# Designing a minibinder against a type I restriction-modification methyltransferase subunit

Target, the methyltransferase subunit of a type I restriction-modification system (possibly one domain of it): MAETNTSNVGFEKQIWDAACVLRGNLDASEYKSVVLGLIFLKYISDRFEVKYQELVDEGDGFEEDKDEYTAENIFFVPENARWSVIAAAAHTSEIGTVIDDAMRAIEQENKRLKDILPKNFARQELDKRRLGDVVDLFTNIQR

Starting minibinder: DNGDVWEILVEIFDAVEEAAKKNPKDIEELIEAAKEAAKEIAKKLGDDEVDDKIVEIMVILYAAAKEKDDDD

Backbone model:
């Protein structure tokens, strides 16, 4: 009924649909953990990719140097935690394990995050098809 | 410190949860209250500590889940 902005409405609706898909079978506590983990992971990946590309464009070979990222308070995202790896796994039964491995790798490279990030995406109770659908929605978010 | 983005996100989620307890009736009012609470927390930690877009995403995700619960 109420309509607001065309491009913002499309982005918000995609996120809204993702939330509804996930909420259907999770406790509030589990939903919070999954939502925060995915949002955090997408957020740090997007900020990492911007800086990564800037370093690649400079051409000095520093794009894999963690110090370049920590100097600007950007979390370093190791190769197996980058969003392209997560997105490629979205339609596989291994998506939960891929995300858990990414969370562990990020914590290992960023000591301020040690033991903070959720690592229960591989557990059997979490519907992997719905998780993959949410990953697809985040992958298609336009900035 | 900017290294505390995770903790900021947790605080924003908790503030949205508290707002929902006070204003459970109208999803649009909940969204507005949650956005205001999120911006107040971001101001406490610095204006450029957290991307406004990620704050809005979190608020929308929480509000949609709350509406889903009420419909079911």
């Amino acid at each position: 009924m109420a309509e607001t902005n065309t491009s913002n409405v499309g982005f918000e609706k995609q996120i809204w649909d993702a939330a509804c898909v996930l909420r259907g079978n999770l406790d509030a506590s589990e939903y919070k953990s999954v939502v925060l983990g995915l949002i955090f992971l997408k957020y740090i990946s997007d900020r990492f990719e911007v800086k990564y590309q800037e370093l690649v464009d400079e051409g000095d070979g520093f794009e894999e140097d963690k110090d370049e990222y920590t100097a600007e308070n950007i979390f370093f995202v190791p190769e197996n935690a980058r969003w392209s790896v997560i997105a490629a796994a979205a339609h596989t039964s291994e998506i939960g394990t891929v995300i858990d491995d990414a969370m562990r790798a990020i914590e290992q490279e960023n000591k301020r995050l040690k033991d903070i990030l959720p690592k229960n995406f591989a557990r059997q109770e979490l519907d992997k098809r719905r998780l993959g659908d949410v990953v697809d929605l985040f992958t298609n978010i336009q900035r | 410190d900017n290294g505390d983005v995770w903790e900021i996100l947790v605080e924003i989620f908790d503030a949205v949860e508290e707002a929902a307890k006070k204003n459970p009736k109208d999803i649009e009012e909940l969204i507005e209250a949650a956005k205001e609470a999120a911006k107040e927390i971001a101001k406490k930690l610095g204006d450029d500590e957290v991307d406004d877009k990620i704050v809005e995403i979190m608020v929308i995700l929480y509000a949609a889940a709350k509406e889903k619960d009420d419909d079911d």

All structures and binding effects here are computed estimates that experiments would have to confirm.

## Round 1: D1N, E17D and I57Q

With D1N, E17D and I57Q, the binder was predicted to bind more weakly than the starting design. Neither sequence could be placed reliably on the target, so contacts could not explain the difference. The starting design remained the running best.

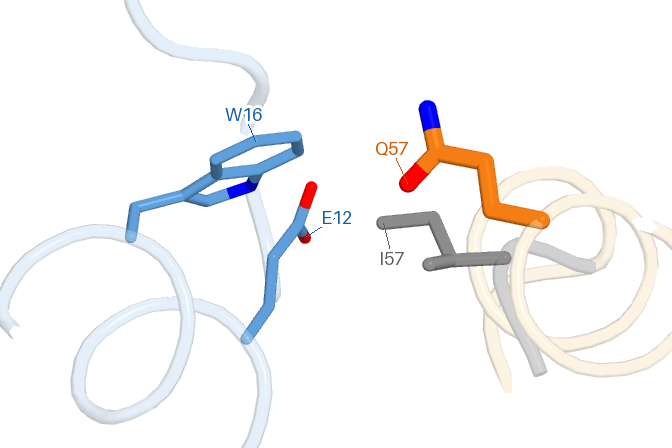
I57Q near the target's Glu12 and Trp16, with the old binder laid onto the new pose, the old side chain in gray, the new in orange and target residues in blue. The close-ups each come from a single predicted structure, whose polar contacts are dashed; the discussion ignores those that don't recur across predictions.

## Round 2: G3A, D51P and I54F

G3A, D51P and I54F made predicted binding far stronger, and all three were carried forward. The binder now had a well-defined position. Its Pro51, in the loop before helix 3, lay against the target's Tyr43, while Phe54 on helix 3 covered the target's Ile39, Lys42 and Tyr43. Ala3 in helix 1 made no lasting contact.

Proline plausibly stiffened the loop and offered the tyrosine a nonpolar ring in place of a charge, and alanine favors a helix more than glycine does. Their shares could not be separated from that of Phe54.

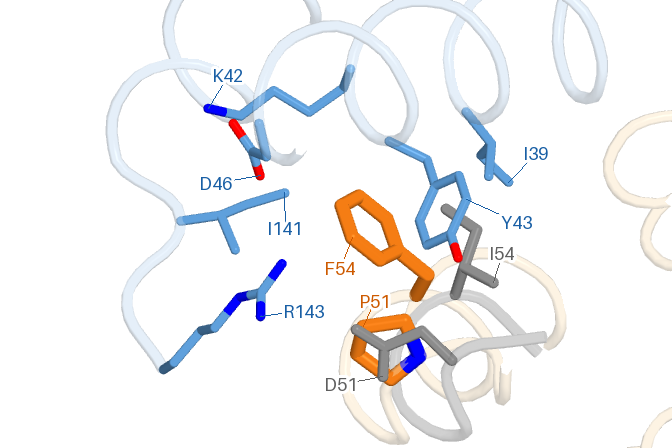
I54F and D51P with the target's Ile39, Lys42, Tyr43, Asp46, Ile141 and Arg143.

## Round 3: F54I and L61M

The calculation favored F54I with L61M, and the pair entered the running best. Back at isoleucine, binder position 54 only grazed the target's Ile39 and Lys42 and no longer reached Tyr43. Further along helix 3, Leu61 had touched the target's Ile15 and Val35 and made a backbone hydrogen bond to Tyr31. Met61 kept all of this and added Ala19 and Phe138.

Since position 54 lost contact, the likelier source of the gain was the methionine, whose long, flexible chain can follow an irregular hydrophobic surface.

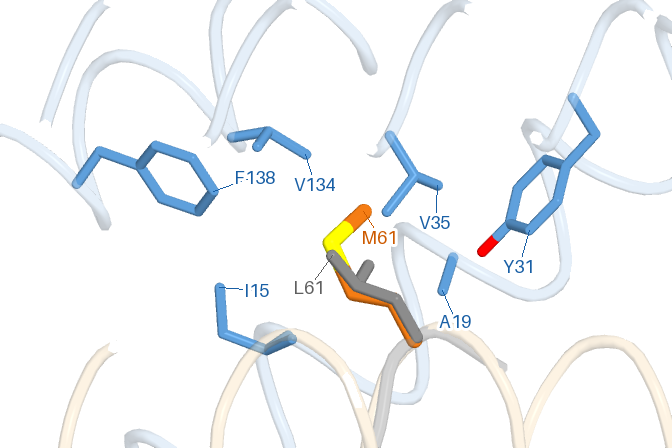
L61M among the target's Ile15, Ala19, Tyr31, Val35, Val134 and Phe138.

## Round 4: F13W and I54M

The design carrying F13W and I54M was predicted to bind more tightly and became the running best. On binder helix 1, Phe13 had rested on the target's Lys32 and Leu36, and the larger Trp13 also spanned Tyr31 and Val35. Met54 restored full packing on the target's Ile39, Lys42 and Tyr43.

The binder's Val10 and Met58 also closed onto the target's Leu36, although binder Val5 left target Phe75. Both mutations appeared to bury more nonpolar surface, and either could have contributed.

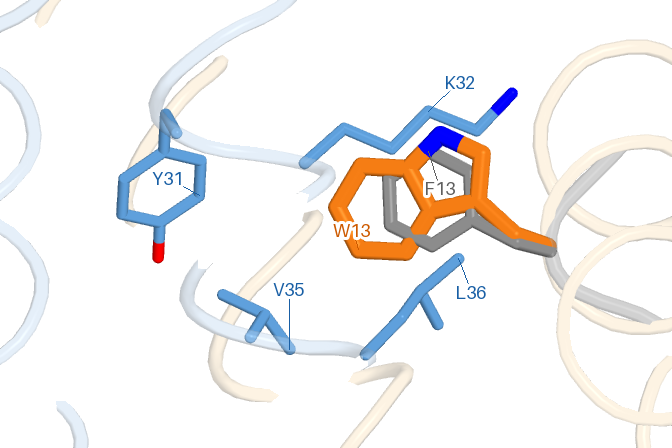
F13W beside the target's Tyr31, Lys32, Val35 and Leu36.

## Round 5: W6L and A64L

Predicted binding was far weaker with W6L and A64L, which were not kept. Trp6 on binder helix 1 had lain across the target's Leu36, Gly37 and Phe40 and the loop residues Ile116, Leu117 and Pro118. Ala64 on binder helix 3 had sat against the target's Trp16.

After the mutations, the complex had no reliable arrangement. Leucine may have been too small to replace the broad indole at position 6, too large for position 64, or both.

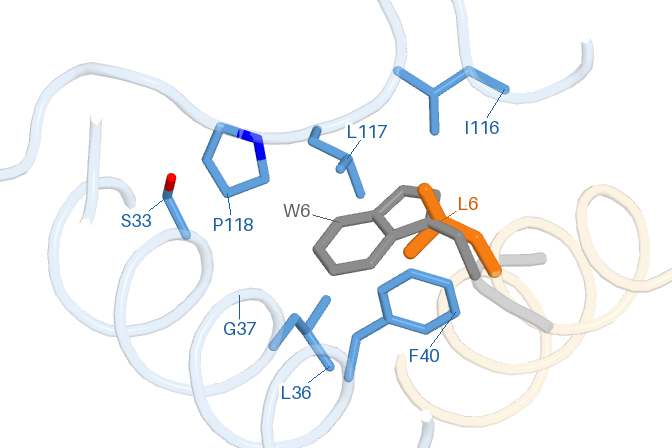
W6L with the target's Ser33, Leu36, Gly37, Phe40, Ile116, Leu117 and Pro118.

## Round 6: D48S and K68R

D48S and K68R left predicted binding about the same, and the running best stood. The binder's loop residue Asp48 had formed a salt bridge with the target's Arg47, whereas Ser48 merely brushed Tyr43. Arg68 leaned on the target's Arg23 as Lys68 had, and binder Asp1 settled against target Arg112. The salt bridge seemed dispensable, unless the other changes made up for it.

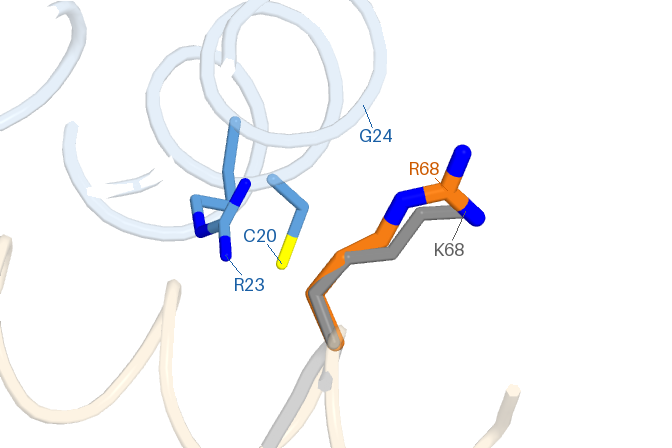
K68R next to the target's Cys20, Arg23 and Gly24.

## Round 7: W6P, A65G and K68I

The combination of W6P, A65G and K68I was disfavored by the calculation and dropped. Pro6 touched the target's Phe40, Leu113 and Ile116 but gave up Leu36, Gly37, Leu117 and Pro118. Gly65 only skimmed the target's Arg23 and Tyr31, on which Ala65 had packed. Ile68 kept the target's Arg23 and added Cys20.

Elsewhere, binder Val5 regained target Phe75, and binder Met61 lost target Phe138. The shrunken side chains at positions 6 and 65 offered a reasonable explanation, especially as proline and glycine both tend to destabilize helices.

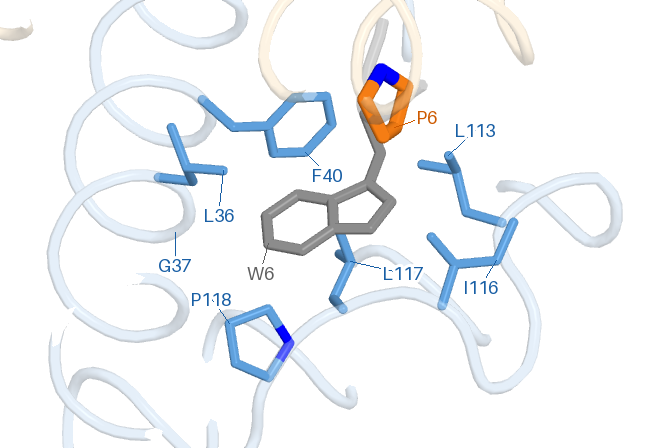
W6P with the target's Leu36, Gly37, Phe40, Leu113, Ile116, Leu117 and Pro118.

## Round 8: I57K and M58I

I57K and M58I, both on helix 3, produced no clear change in predicted binding and were not adopted. Ile57 had packed on the target's Phe11, Phe138 and Ile141. Lys57 kept the latter two, presumably through its aliphatic stem, and formed a salt bridge with the target's Glu12. Ile58 met the target's Leu36 and Ile39, as Met58 had.

The binder's Asn2, Glu49 and Met61 gained contacts with the target's Phe40, Tyr43 and Tyr31, respectively. However, binder Ile60 left target Ile15 and Trp16, and Met61 left Phe138. Gains and losses apparently balanced.

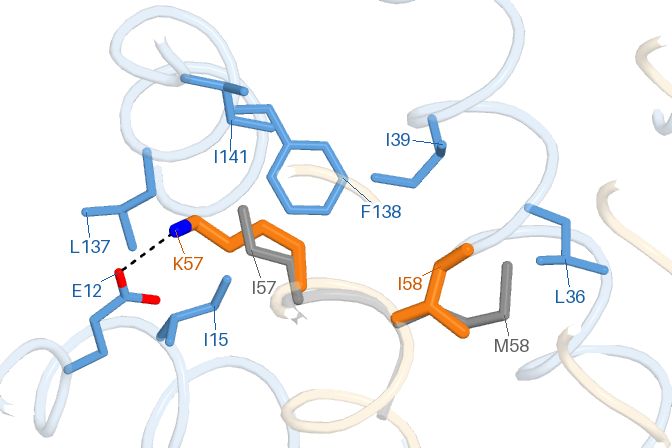
I57K and M58I with the target's Glu12, Ile15, Leu36, Ile39, Leu137, Phe138 and Ile141.

## Round 9: D47A and D69P

The calculation was largely indifferent to D47A and D69P, so the running best was retained. The binder's loop residue Asp47 had only just reached the target's Asn73, and Asp69, late in helix 3, had formed a salt bridge with the target's Arg23. Neither replacement held a contact, and binder Lys68 also came away from Arg23. This charged edge probably contributed little, as is common where water competes for ion pairs.

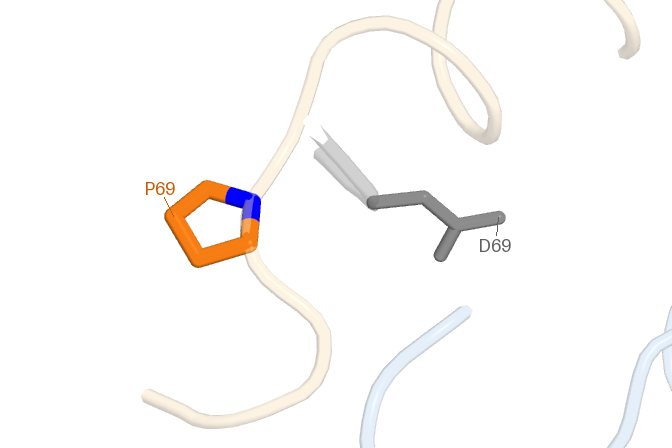
D69P with the old binder laid onto the new pose and no target residue close enough to be drawn.

## Round 10: A64I and K68Q

With A64I and K68Q, the binder was predicted to bind far more weakly, and both were discarded. Ile64 kept the alanine's contact with the target's Trp16 and added Ala19, while Gln68 moved from the target's Arg23 to Cys20.

The neighbors lost ground: the binder's Ile60 and Ala63 left the target's Trp16, and its Met61 left Ala19, though Asn2 reached target Phe40. A branched side chain at position 64 may have propped helix 3 away from the surface. That would fit round 5, although both rounds included a second mutation.

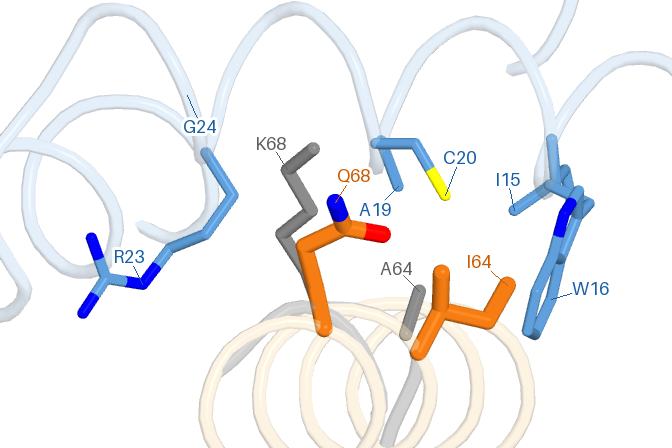
A64I and K68Q facing the target's Ile15, Trp16, Ala19, Cys20, Arg23 and Gly24.

## Round 11: D1E and A63V

Predicted binding was essentially unchanged by D1E and A63V, and neither was kept. At the binder's N-terminus, Glu1 brushed the target's Asn73 and Arg112 just as Asp1 had. Val63 took over the alanine's contact with the target's Trp16, suggesting some spare room there. A new hydrogen bond from binder Asn2 to the backbone of target Ile74 brought no evident benefit.

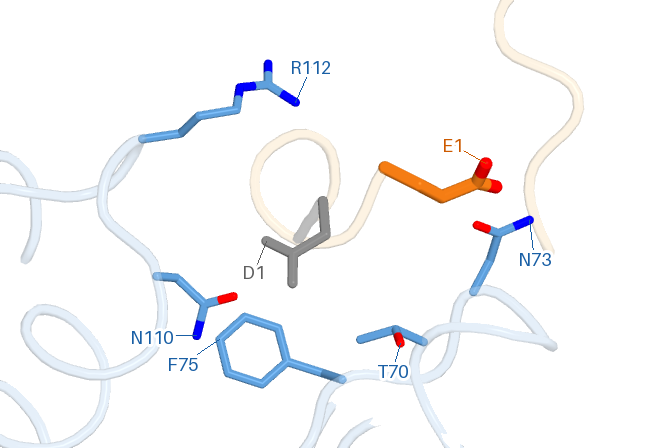
D1E near the target's Thr70, Asn73, Phe75, Asn110 and Arg112.

## Round 12: D1M and E67K

D1M and E67K gave stronger predicted binding and joined the running best. The contacts did not explain why. Met1 touched the target's Asn73 and Arg112 as lightly as Asp1 had, Lys67 lay on the target's Trp16 as Glu67 had, and binder Met61 lost target Val134.

Making a very acidic binder less negative may have helped, and lysine can interact favorably with an indole ring, but neither idea was tested alone.

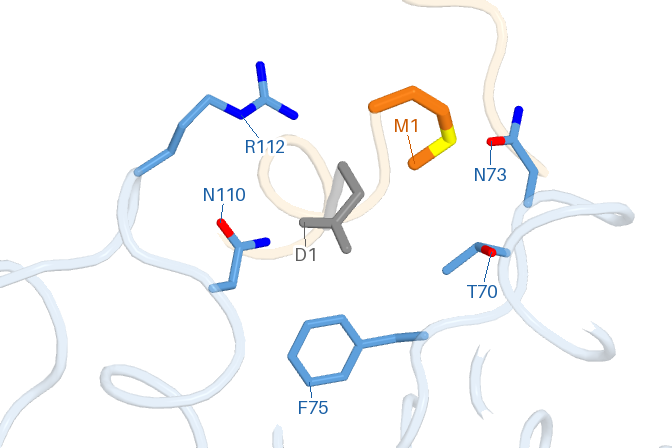
D1M near the target's Thr70, Asn73, Phe75, Asn110 and Arg112.

## Round 13: E28R, M58I and K67G

The calculation disfavored E28R, M58I and K67G together, leaving the running best in place. Binder position 28, on helix 2, stayed off the target with either charge. Ile58 retained the target's Leu36 and Ile39, but Gly67 lost the lysine's contact with the target's Trp16. The binder's Ile57 and Met61 picked up target Ile39 and Val134, respectively, while its Val10 left Leu36.

Since M58I had been part of a neutral pair in round 8, the glycine was the more natural suspect, as it removed packing and probably loosened the helix.

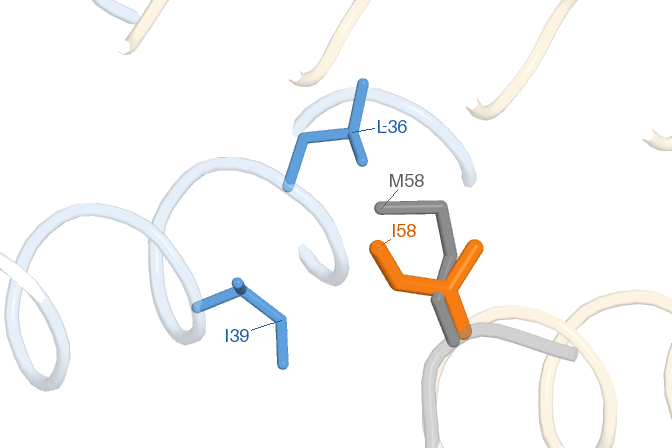
M58I against the target's Leu36 and Ile39.

## Round 14: P51F and A64P

P51F and A64P made predicted binding far weaker and were rejected. Phe51 did not hold the proline's contact with the target's Tyr43, which binder Val50 took up. Pro64 shifted from the target's Trp16 to Ala19, Cys20 and Arg23. Beside it, binder Ala63 lost target Trp16, and binder Ala65 lost target Arg23 and Tyr31.

Proline lacks the amide hydrogen needed within a helix and may have distorted helix 3, though the loop mutation could also have mattered.

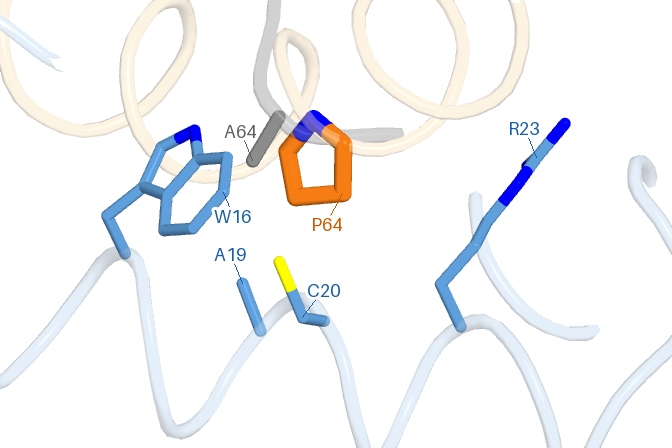
A64P with the target's Trp16, Ala19, Cys20 and Arg23.

## Round 15: K53Y and M58I

With K53Y and M58I, predicted binding stayed roughly level, and the running best was unchanged. Lys53 on binder helix 3 had packed on the target's Phe11 and Ile141. Tyr53 kept Ile141, exchanged Phe11 for Arg143 and hydrogen-bonded to the target's Asp46.

Ile58 now reached the target's Ile39 but not Leu36, while binder Met54 lost Ile39 and binder Ile57 lost Phe11. As in round 8, a new polar interaction seemed to be offset by poorer hydrophobic packing.

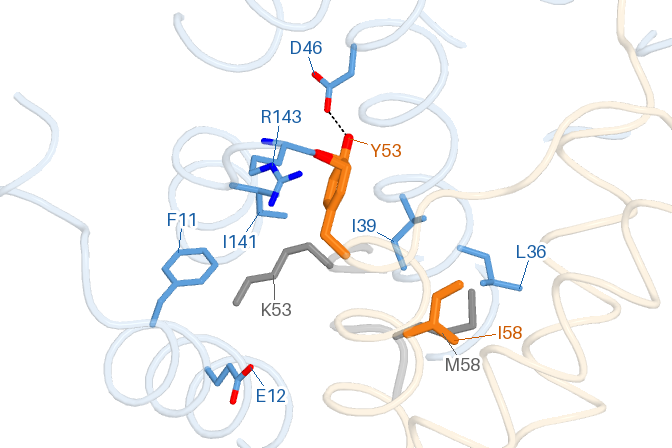
K53Y and M58I with the target's Phe11, Glu12, Leu36, Ile39, Asp46, Ile141 and Arg143.

## Round 16: W6P and D70P

The variant with W6P and D70P was predicted to bind far more weakly and was set aside. Of the broad target patch under Trp6, Pro6 kept only Phe40. Binder position 70 had no stable contact before or after. The binder's Val10, Met54 and Met61 also lost the target's Leu36, Ile39 and Phe138, respectively. Together with rounds 5 and 7, this suggested that Trp6 anchored the interface, although it was never mutated alone.

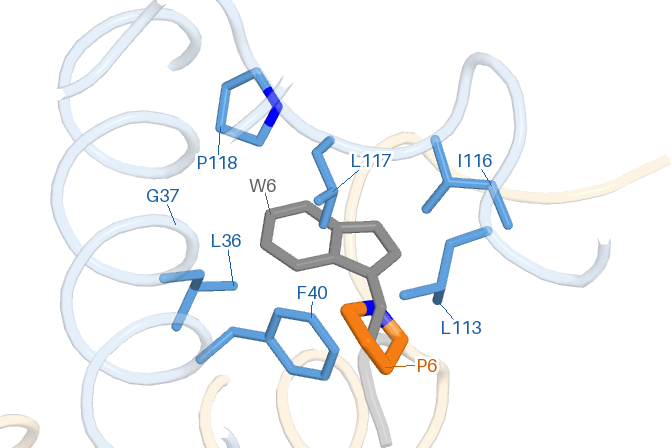
W6P shown with the target's Leu36, Gly37, Phe40, Leu113, Ile116, Leu117 and Pro118.

## The overall best design

The best design came from round 12 and differed from the start by D1M, G3A, F13W, D51P, I54M, L61M and E67K. It was predicted to bind far more tightly than the start, through a confidently modelled interface built mainly from helices 1 and 3.

Its sequence: MNADVWEILVEIWDAVEEAAKKNPKDIEELIEAAKEAAKEIAKKLGDDEVPDKMVEIMVIMYAAAKKKDDDD

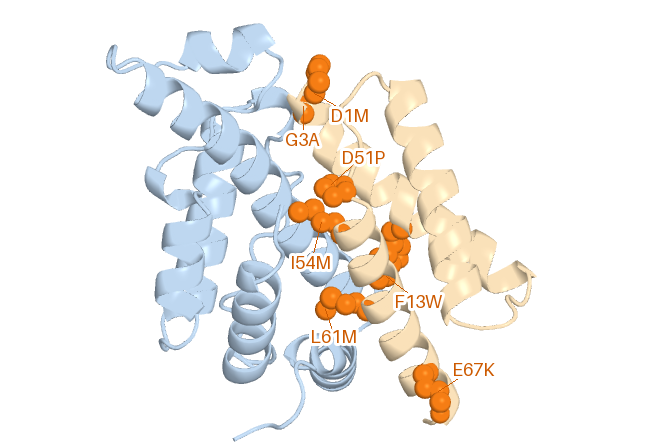
The whole final complex, with the target in pale blue, the binder in pale orange and the side chains that differ from the start as orange spheres.

## What this target wants from a binder

The predictions favored broad nonpolar coverage of the target's helix from Tyr31 to Tyr43. On binder helix 1, that meant large aromatics: Trp6 across the target's Leu36, Gly37, Phe40 and the Ile116 to Pro118 loop, and Trp13 over Tyr31, Lys32, Val35 and Leu36. On helix 3, it meant long, flexible hydrophobics: Met54 on the target's Ile39, Lys42 and Tyr43, and Met61 among Ile15, Ala19, Val35 and Phe138. The binder's Pro51, Ile57 and Met58 filled out this surface.

Near the target's Trp16, the calculation favored a close approach, with a small alanine at binder position 64 and a lysine at 67. Making or breaking salt bridges brought little net change. The designs to avoid, on these predictions, were those that shrank Trp6, put a bulkier residue or proline at 64, or placed glycine at 65 or 67, although each of those mutations was tested only alongside others.